Client: The target is a putative bacterial N-acetyltransferase: MTQLRIRPAQASDCSTLTDISFQAKRHWKYPDEYMELWKEELTITAAYIANNTVFVGELEGEPVGFYSLAEMKDDLKVGTILIEKGVWLDHMFIYPKHIGKRIGTEFTAHMKSYLAGKKVDAVLIFVDPNAEGFYGKVGAKFRRDSDSSIPGRTIPVYELAIT

The starting minibinder is: QTEIIRAAKKFVQAMRKAFEKGGFSGKMTPEDEKLFREFLKLLGVSDEEADRLIKLYKKDPPFFRRLLRILLKLVVFR

Computed backbone of the complex, before any changes:
């Protein structure tokens, strides 16, 4: 059985992680105008890797997915949008051809082990509705609905306990 | 909904143009600030809060880039 290897990202991974982000997001067939607005969020730069915690998953030496953690040092409120202080799971993307191989489950286990040593109690997640089933399966719990940047639309916030 | 997406597109285009000129070295033109205020107004942000956010941009451009990325991430389809 092929083993997933998880390693810290390096600056040289930028183009590959960006490609994974775009392919994973396009898998759900969002309109092009939304993909264009998300370009900055989906582009993984060397600066992003240097300033956040980013892990790459590999099968037989080939990157197949990644996840990232970003820390909010204080609550941030913009209008009715609240982004709470804490550690956030900012990205979890897997190439579509590797969906169904339990890679997301392995990323979750790796993340919990990594954060347990850092006295982090929970991780917060703005959840894409297409991923709610997965996060529920790995034990994340609905915390609240957040307002989004579009009036009348919300995005769920989930919490994954580390302990 | 169409109005906020149009405003977001205009602001994103302005920020990408500024980014091409040397990244986020802290220079937001008066037109960029106007577009940002228009976007923030559609999010329900007061003029006073918009002033505060623009001051934070000028003081801490890396913080502003994180804020922009988050606000665009939260332009949800559904």

Consultant: All structures and outcomes here are computed predictions, not measurements.

Client: The first trial swaps I5K, L43T and L71V into the binder. Ile5 touches target Tyr34, Leu43 meets target Ser149, and Leu71 contacts target Val78 and Ser149. What is the expected effect on binding?

Consultant: A large weakening is predicted. No reliable bound arrangement emerges, so new contacts are unknown. Lost hydrophobic surface may be responsible. The start remains the working design.

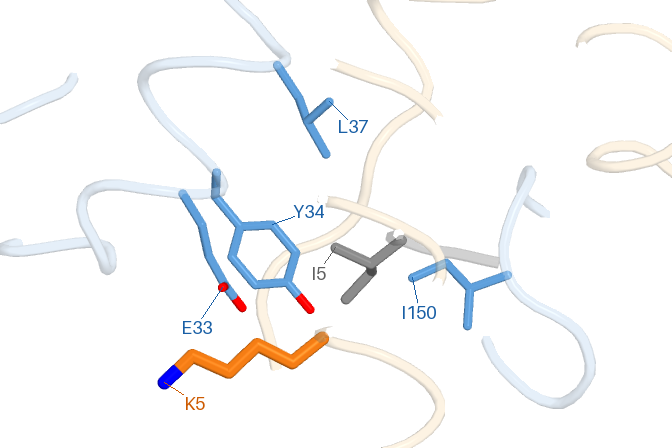
I5K overlaid on the earlier pose, with the old side chain gray, the new orange, and target residues including Tyr34 blue. Here and below, any dashes link polar atoms that lie close in one sampled model; only those that persist from model to model count as bonds in the text.

Client: Arg16 pairs with target Glu36 and Glu40, while Leu74 nestles against target Ile81, Phe126 and Ile155. Is weaker binding expected from R16E with L74E?

Consultant: Yes, much weaker binding is predicted, again without a dependable pose. Plausibly, one glutamate faces repelling acids and the other an oily pocket.

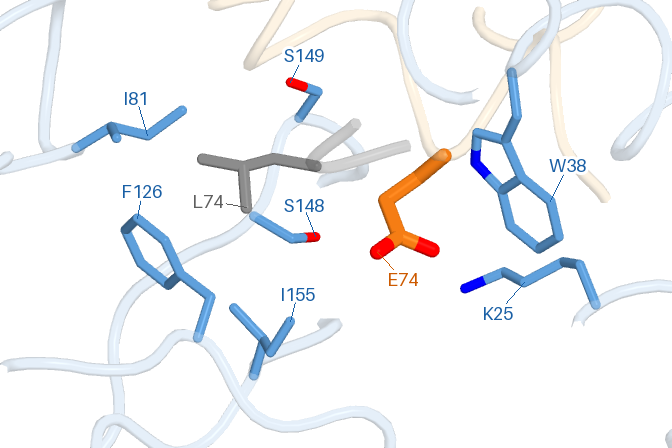
L74E overlaid on the earlier pose, near target Ile81, Phe126 and Ile155.

Client: Phe63 rests on target Leu76, and Arg78 grazes target Arg153 and Thr154. Does F63Q with R78P weaken predicted binding?

Consultant: No, it strengthens predicted binding, and both swaps enter the working design. Gln63 hydrogen-bonds to the target backbone at Glu71 and Lys73, Pro78 leans on target Arg153, and binder Asp60 gains a salt bridge to target Lys73. The added polar contacts may help, though neither swap is isolated.

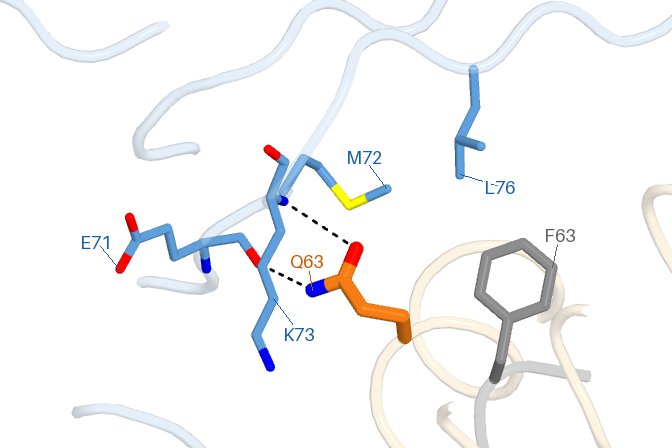
F63Q beside target Glu71, Lys73 and Leu76.

Client: What would you expect from V12S, I70F and P78V? Val12 skims target Glu40, Ile70 contacts target Ile83 and Phe126, and Pro78 meets target Arg153.

Consultant: Stronger binding is predicted, so all three join the working design. Ser12 hydrogen-bonds to the backbone of target Leu37, Phe70 adds target Met72 and Trp88 to its partners, and binder Val78 makes only glancing contact. The ring may fill its hydrophobic patch better, but the credit cannot be divided.

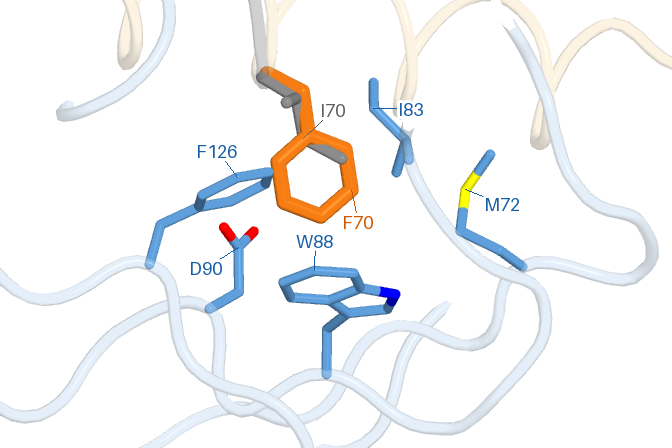
I70F among target Met72, Ile83, Trp88 and Phe126.

Client: Would weaker binding be expected with L74I, F77S and V78P? Leu74 occupies its pocket, Phe77 lies against target Tyr30, Pro31 and Tyr34, and binder Val78 brushes target Arg153.

Consultant: Yes, weaker binding is expected. Ile74 keeps the pocket contacts and Pro78 touches target Tyr34 and Arg153, but Ser77 loses target Pro31 and a backbone hydrogen bond to target Arg153. Removing the aromatic ring is a plausible cost.

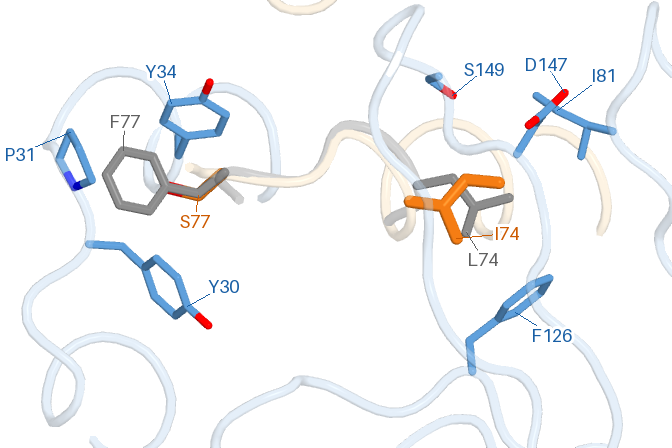
L74I and F77S with target Tyr30, Tyr34, Ile81 and Phe126.

Client: Arg16 now lies against target Lys39 and Glu40, and binder Lys73 forms salt bridges with target Glu41 and Asp90. Does R16Y with K73Y weaken modelled binding?

Consultant: Yes, greatly, in the prediction. Tyr16 keeps its neighbours and adds target Thr43. Tyr73 hydrogen-bonds to the backbone of target Asp128, but both salt bridges vanish. That acidic site probably needs a positive charge.

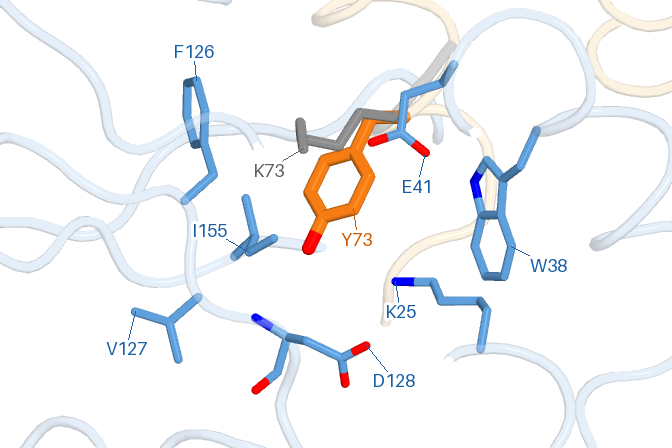
K73Y near target Glu41, Phe126 and Asp128.

Client: What should E49K, V76G and F77L do? Glu49 contacts target Val78 and Gly79, Val76 touches target Ser148, Arg153 and Ile155, and Phe77 sits by target Tyr30 and Tyr34.

Consultant: They are predicted to weaken binding. Lys49 finds no lasting partner, Gly76 hardly touches the target, and Leu77 contacts target Tyr30, Trp38 and Asp128. Glycine, flexible and lacking a side chain, may loosen the binder's tail.

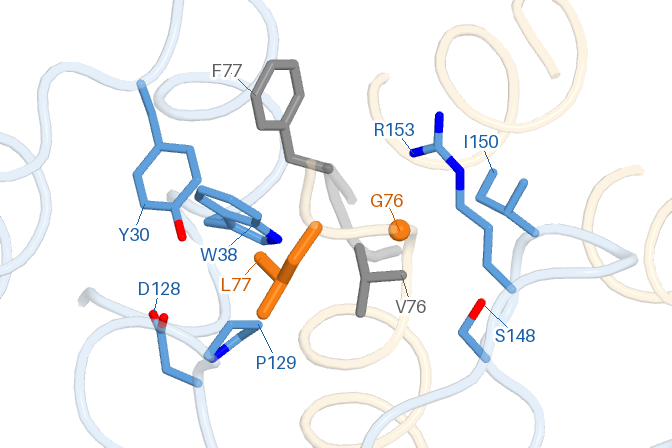
F77L and V76G near target Tyr30, Trp38 and Arg153.

Client: Phe19 has no steady partner, while Val76's backbone hydrogen-bonds to target Arg153. Is the variant with F19E and V76L expected to bind less well?

Consultant: Yes, weaker binding is predicted. Glu19 hydrogen-bonds to target Thr45, but binder Leu76 trades valine's contacts for target Leu37 and Trp38, and binder Ser12 loses its hold on target Leu37. The longer side chain may not fit valine's place.

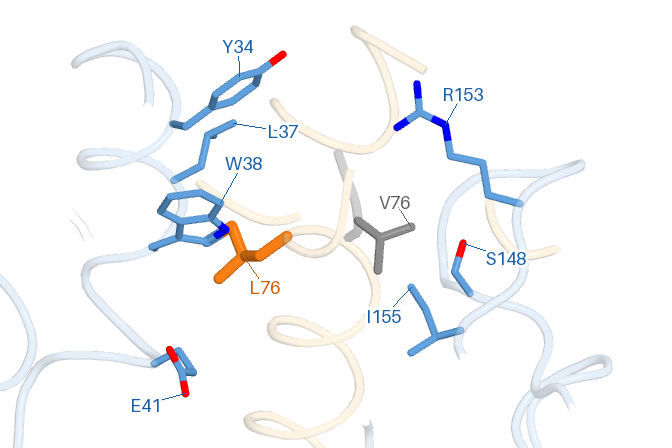
V76L among target Leu37, Trp38 and Arg153.

Client: Leu67 touches target Leu76, and binder Val78 grazes target Arg153. Does L67T with V78P weaken computed binding?

Consultant: Yes, it is predicted to. Thr67 still meets target Leu76 and Pro78 rests on target Arg153, but binder Gln63 loses its hydrogen bonds to the target backbone. Small, polar threonine may cover this oily spot poorly, although proline could contribute.

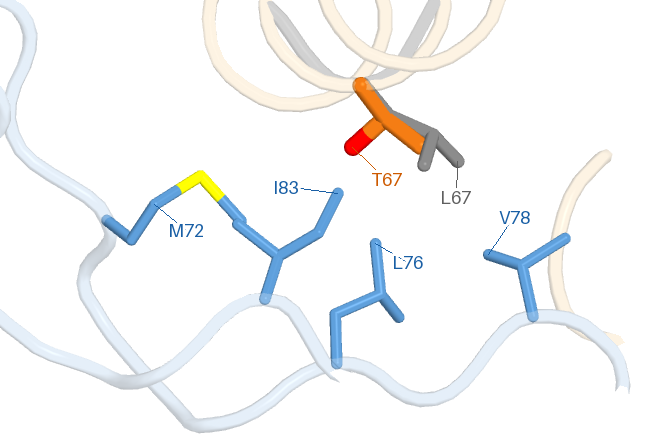
L67T beside target Met72, Leu76 and Ile83.

Client: What would you expect of L67F with F70R? Leu67 meets target Leu76, and Phe70 covers the patch around target Trp88.

Consultant: Far weaker binding is predicted, with no trustworthy pose to inspect. Burying arginine's charge among hydrophobic residues is likely costly, and Phe67 might add crowding.

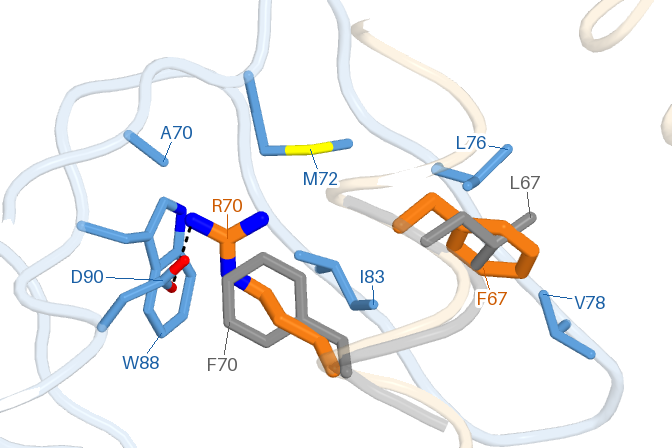
F70R and L67F with target Met72, Leu76, Ile83 and Trp88.

Client: Is weaker binding expected from R16L with V76L? Arg16 borders target Lys39 and Glu40, and Val76 contacts target Ser148, Arg153 and Ile155.

Consultant: Yes, a loss is expected. Leu16 removes a positive charge near target Lys39 and adds contact with target Thr43, yet binder Leu76 again shifts to target Leu37 and Trp38. The recurrence suggests valine fits better, though V76L never appears alone.

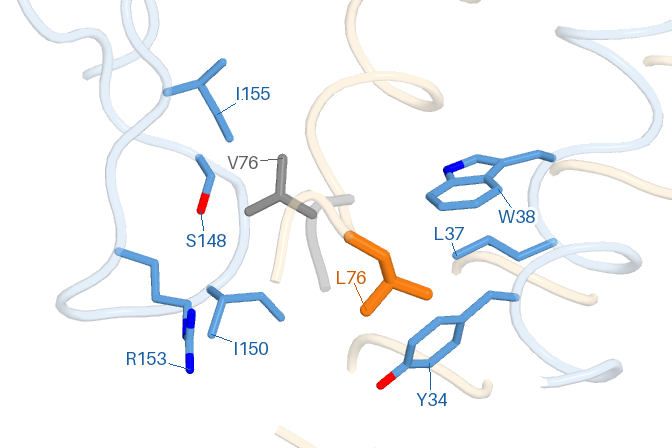
V76L with target Leu37, Trp38, Ser148 and Ile155.

Client: Ser12 hydrogen-bonds to target Leu37, and Leu74 pairs backbone to backbone with target Ser149. Does S12A with L74I weaken modelled binding?

Consultant: Yes, predicted binding falls sharply. Both hydrogen bonds disappear, although Ile74 still touches the pocket, and binder Ile5 and Ala8 lose contacts. The earlier L74I trial suffers less, hinting that serine's hydroxyl helps seat the first helix.

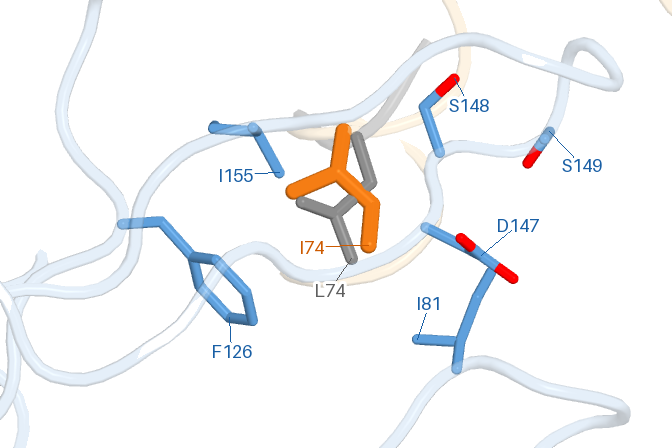
L74I near target Ile81, Phe126 and Ser149.

Client: What should E49R, R66I and L74Y do? Glu49 hydrogen-bonds to target Gly79, Arg66 to target Asn51 and Asn52, and Leu74 fills the pocket by target Ile81.

Consultant: They are expected to weaken binding greatly. Arg49 disengages, and Ile66 retains packing without the hydrogen bonds. Tyr74 bonds to the backbone of target Phe126 but loses target Ile81 and Ser149. Tyrosine may be too bulky, compounding the polar losses.

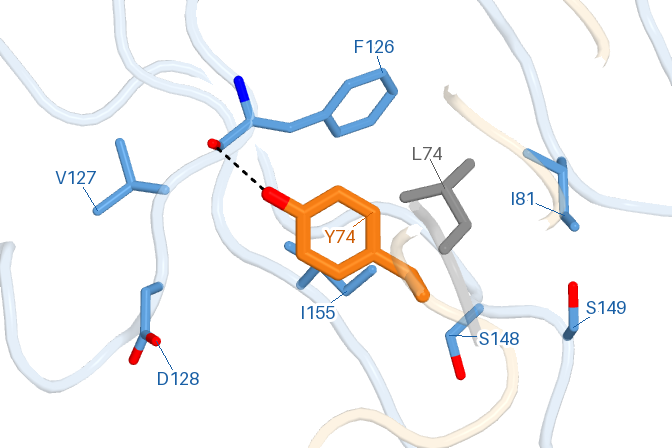
L74Y among target Ile81, Phe126 and Ile155.

Client: Leu40 skims target Val78, while Leu71 presses against it and bonds through its backbone to target Ser149. Would weaker binding be expected from L40M with L71Q?

Consultant: Yes, much weaker binding is predicted. Both new residues touch target Val78, but that hydrogen bond goes, along with some first-helix contacts. Glutamine's polar amide probably suits this hydrophobic surface poorly.

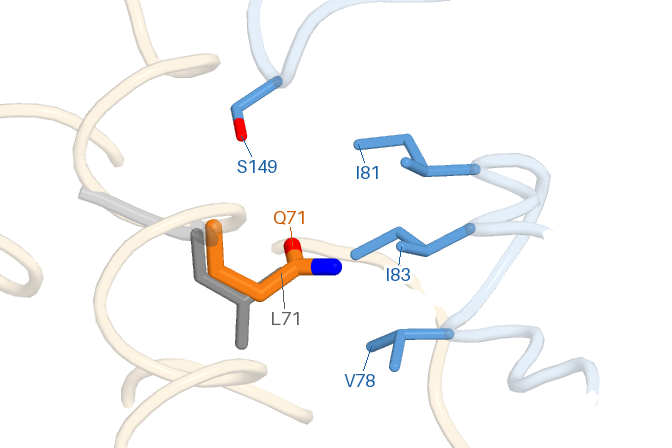
L71Q beside target Val78, Ile81 and Ser149.

Client: Arg65 brushes target Ala47, and Leu74 sits among target Ile81, Phe126 and Ile155. Does R65E with L74R weaken computed binding?

Consultant: Yes, according to the prediction. Glu65 stays peripheral. Arg74 keeps the pocket contacts but exchanges the backbone bond with target Ser149 for hydrogen bonds to target Ser146 and Asp147. Its long carbon stem may partly mimic leucine while its tip finds polar partners.

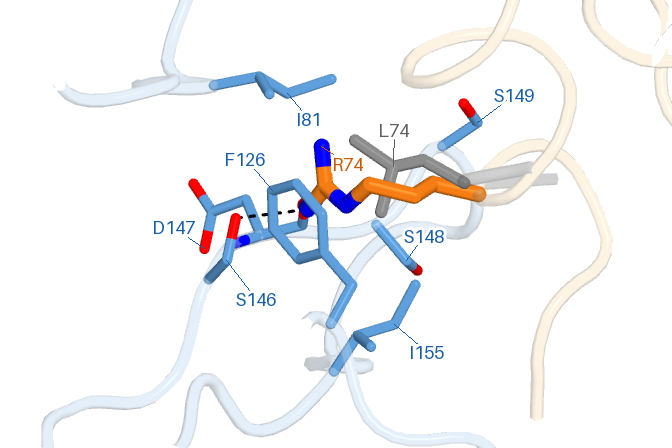
L74R with target Phe126, Ser146 and Asp147.

Client: What would you expect from E49G with F70W? Glu49 contacts target Val78 and Gly79, and Phe70 touches target Met72, Ile83, Trp88 and Phe126.

Consultant: Weaker binding is predicted. Trp70 keeps those partners and hydrogen-bonds to target Asp90, but Gly49 loses contact, and binder Arg66 gives up target Asn51 and Met72. The larger ring may displace that arginine, or losing Glu49 may outweigh the new bond.

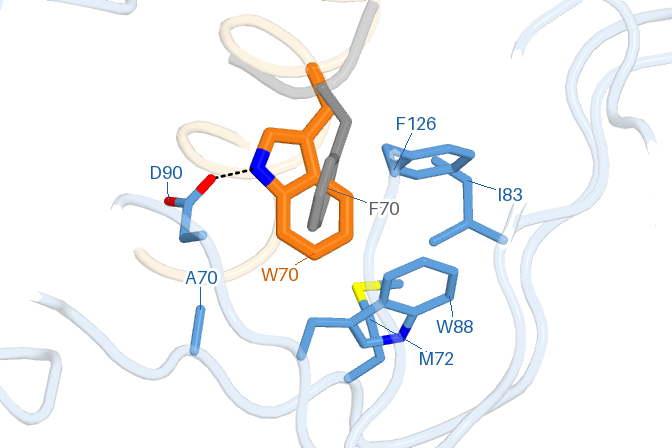
F70W among target Met72, Trp88 and Asp90.

Client: Met15 touches target Glu40, while Gly23 and Phe24 graze target Ala47. Is weaker binding expected with M15V, G23I and F24K?

Consultant: Yes, weaker binding is expected. Val15 still meets target Glu40, and neither Ile23 nor Lys24 holds a contact. The interface explains little here; the binder's own loop might be disturbed.

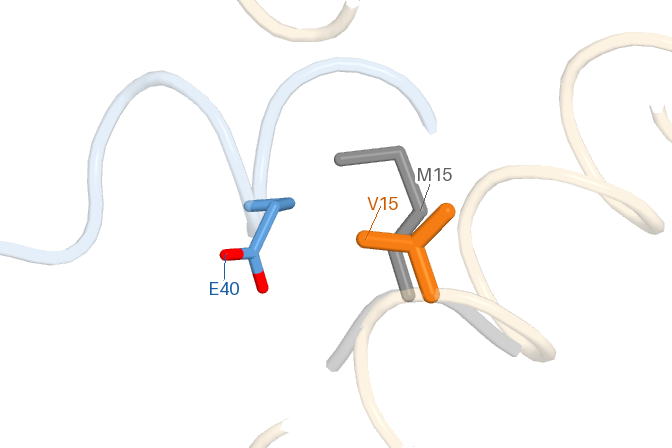
M15V beside target Glu40.

Client: Which design comes out best overall?

Consultant: The working design from the fourth trial, predicted to bind far better than the start. Its net swaps are V12S, F63Q, I70F and R78V: QTEIIRAAKKFSQAMRKAFEKGGFSGKMTPEDEKLFREFLKLLGVSDEEADRLIKLYKKDPPQFRRLLRFLLKLVVFV

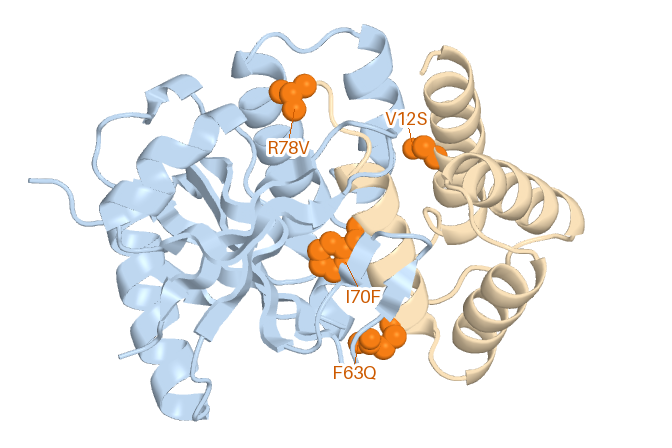
The final complex, with the target pale blue, the binder pale orange, and side chains differing from the start as orange spheres.

Client: So what does this target want from a binder?

Consultant: The predictions favor an interface carried by the binder's fourth helix and tail, though every trial combines swaps, so individual preferences are inferred. They favor hydrophobic side chains of fitting size: Phe70 against target Met72 and Trp88, Leu67 and Leu71 along target Leu76 and Val78, Leu74 in the pocket by target Phe126, compact Val76 near target Ile155, and aromatic Phe77 beside target Tyr30 and Tyr34.

Around these, they favor the binder's positive Lys73 between target Glu41 and Asp90, and side chains that hydrogen-bond to the target backbone: Ser12, Glu49, Gln63 and Arg66. They disfavor charged or polar residues at the hydrophobic positions, extra bulk at binder positions 74 and 76, and new contacts that cost the backbone hydrogen bonds with target Ser149 and Arg153.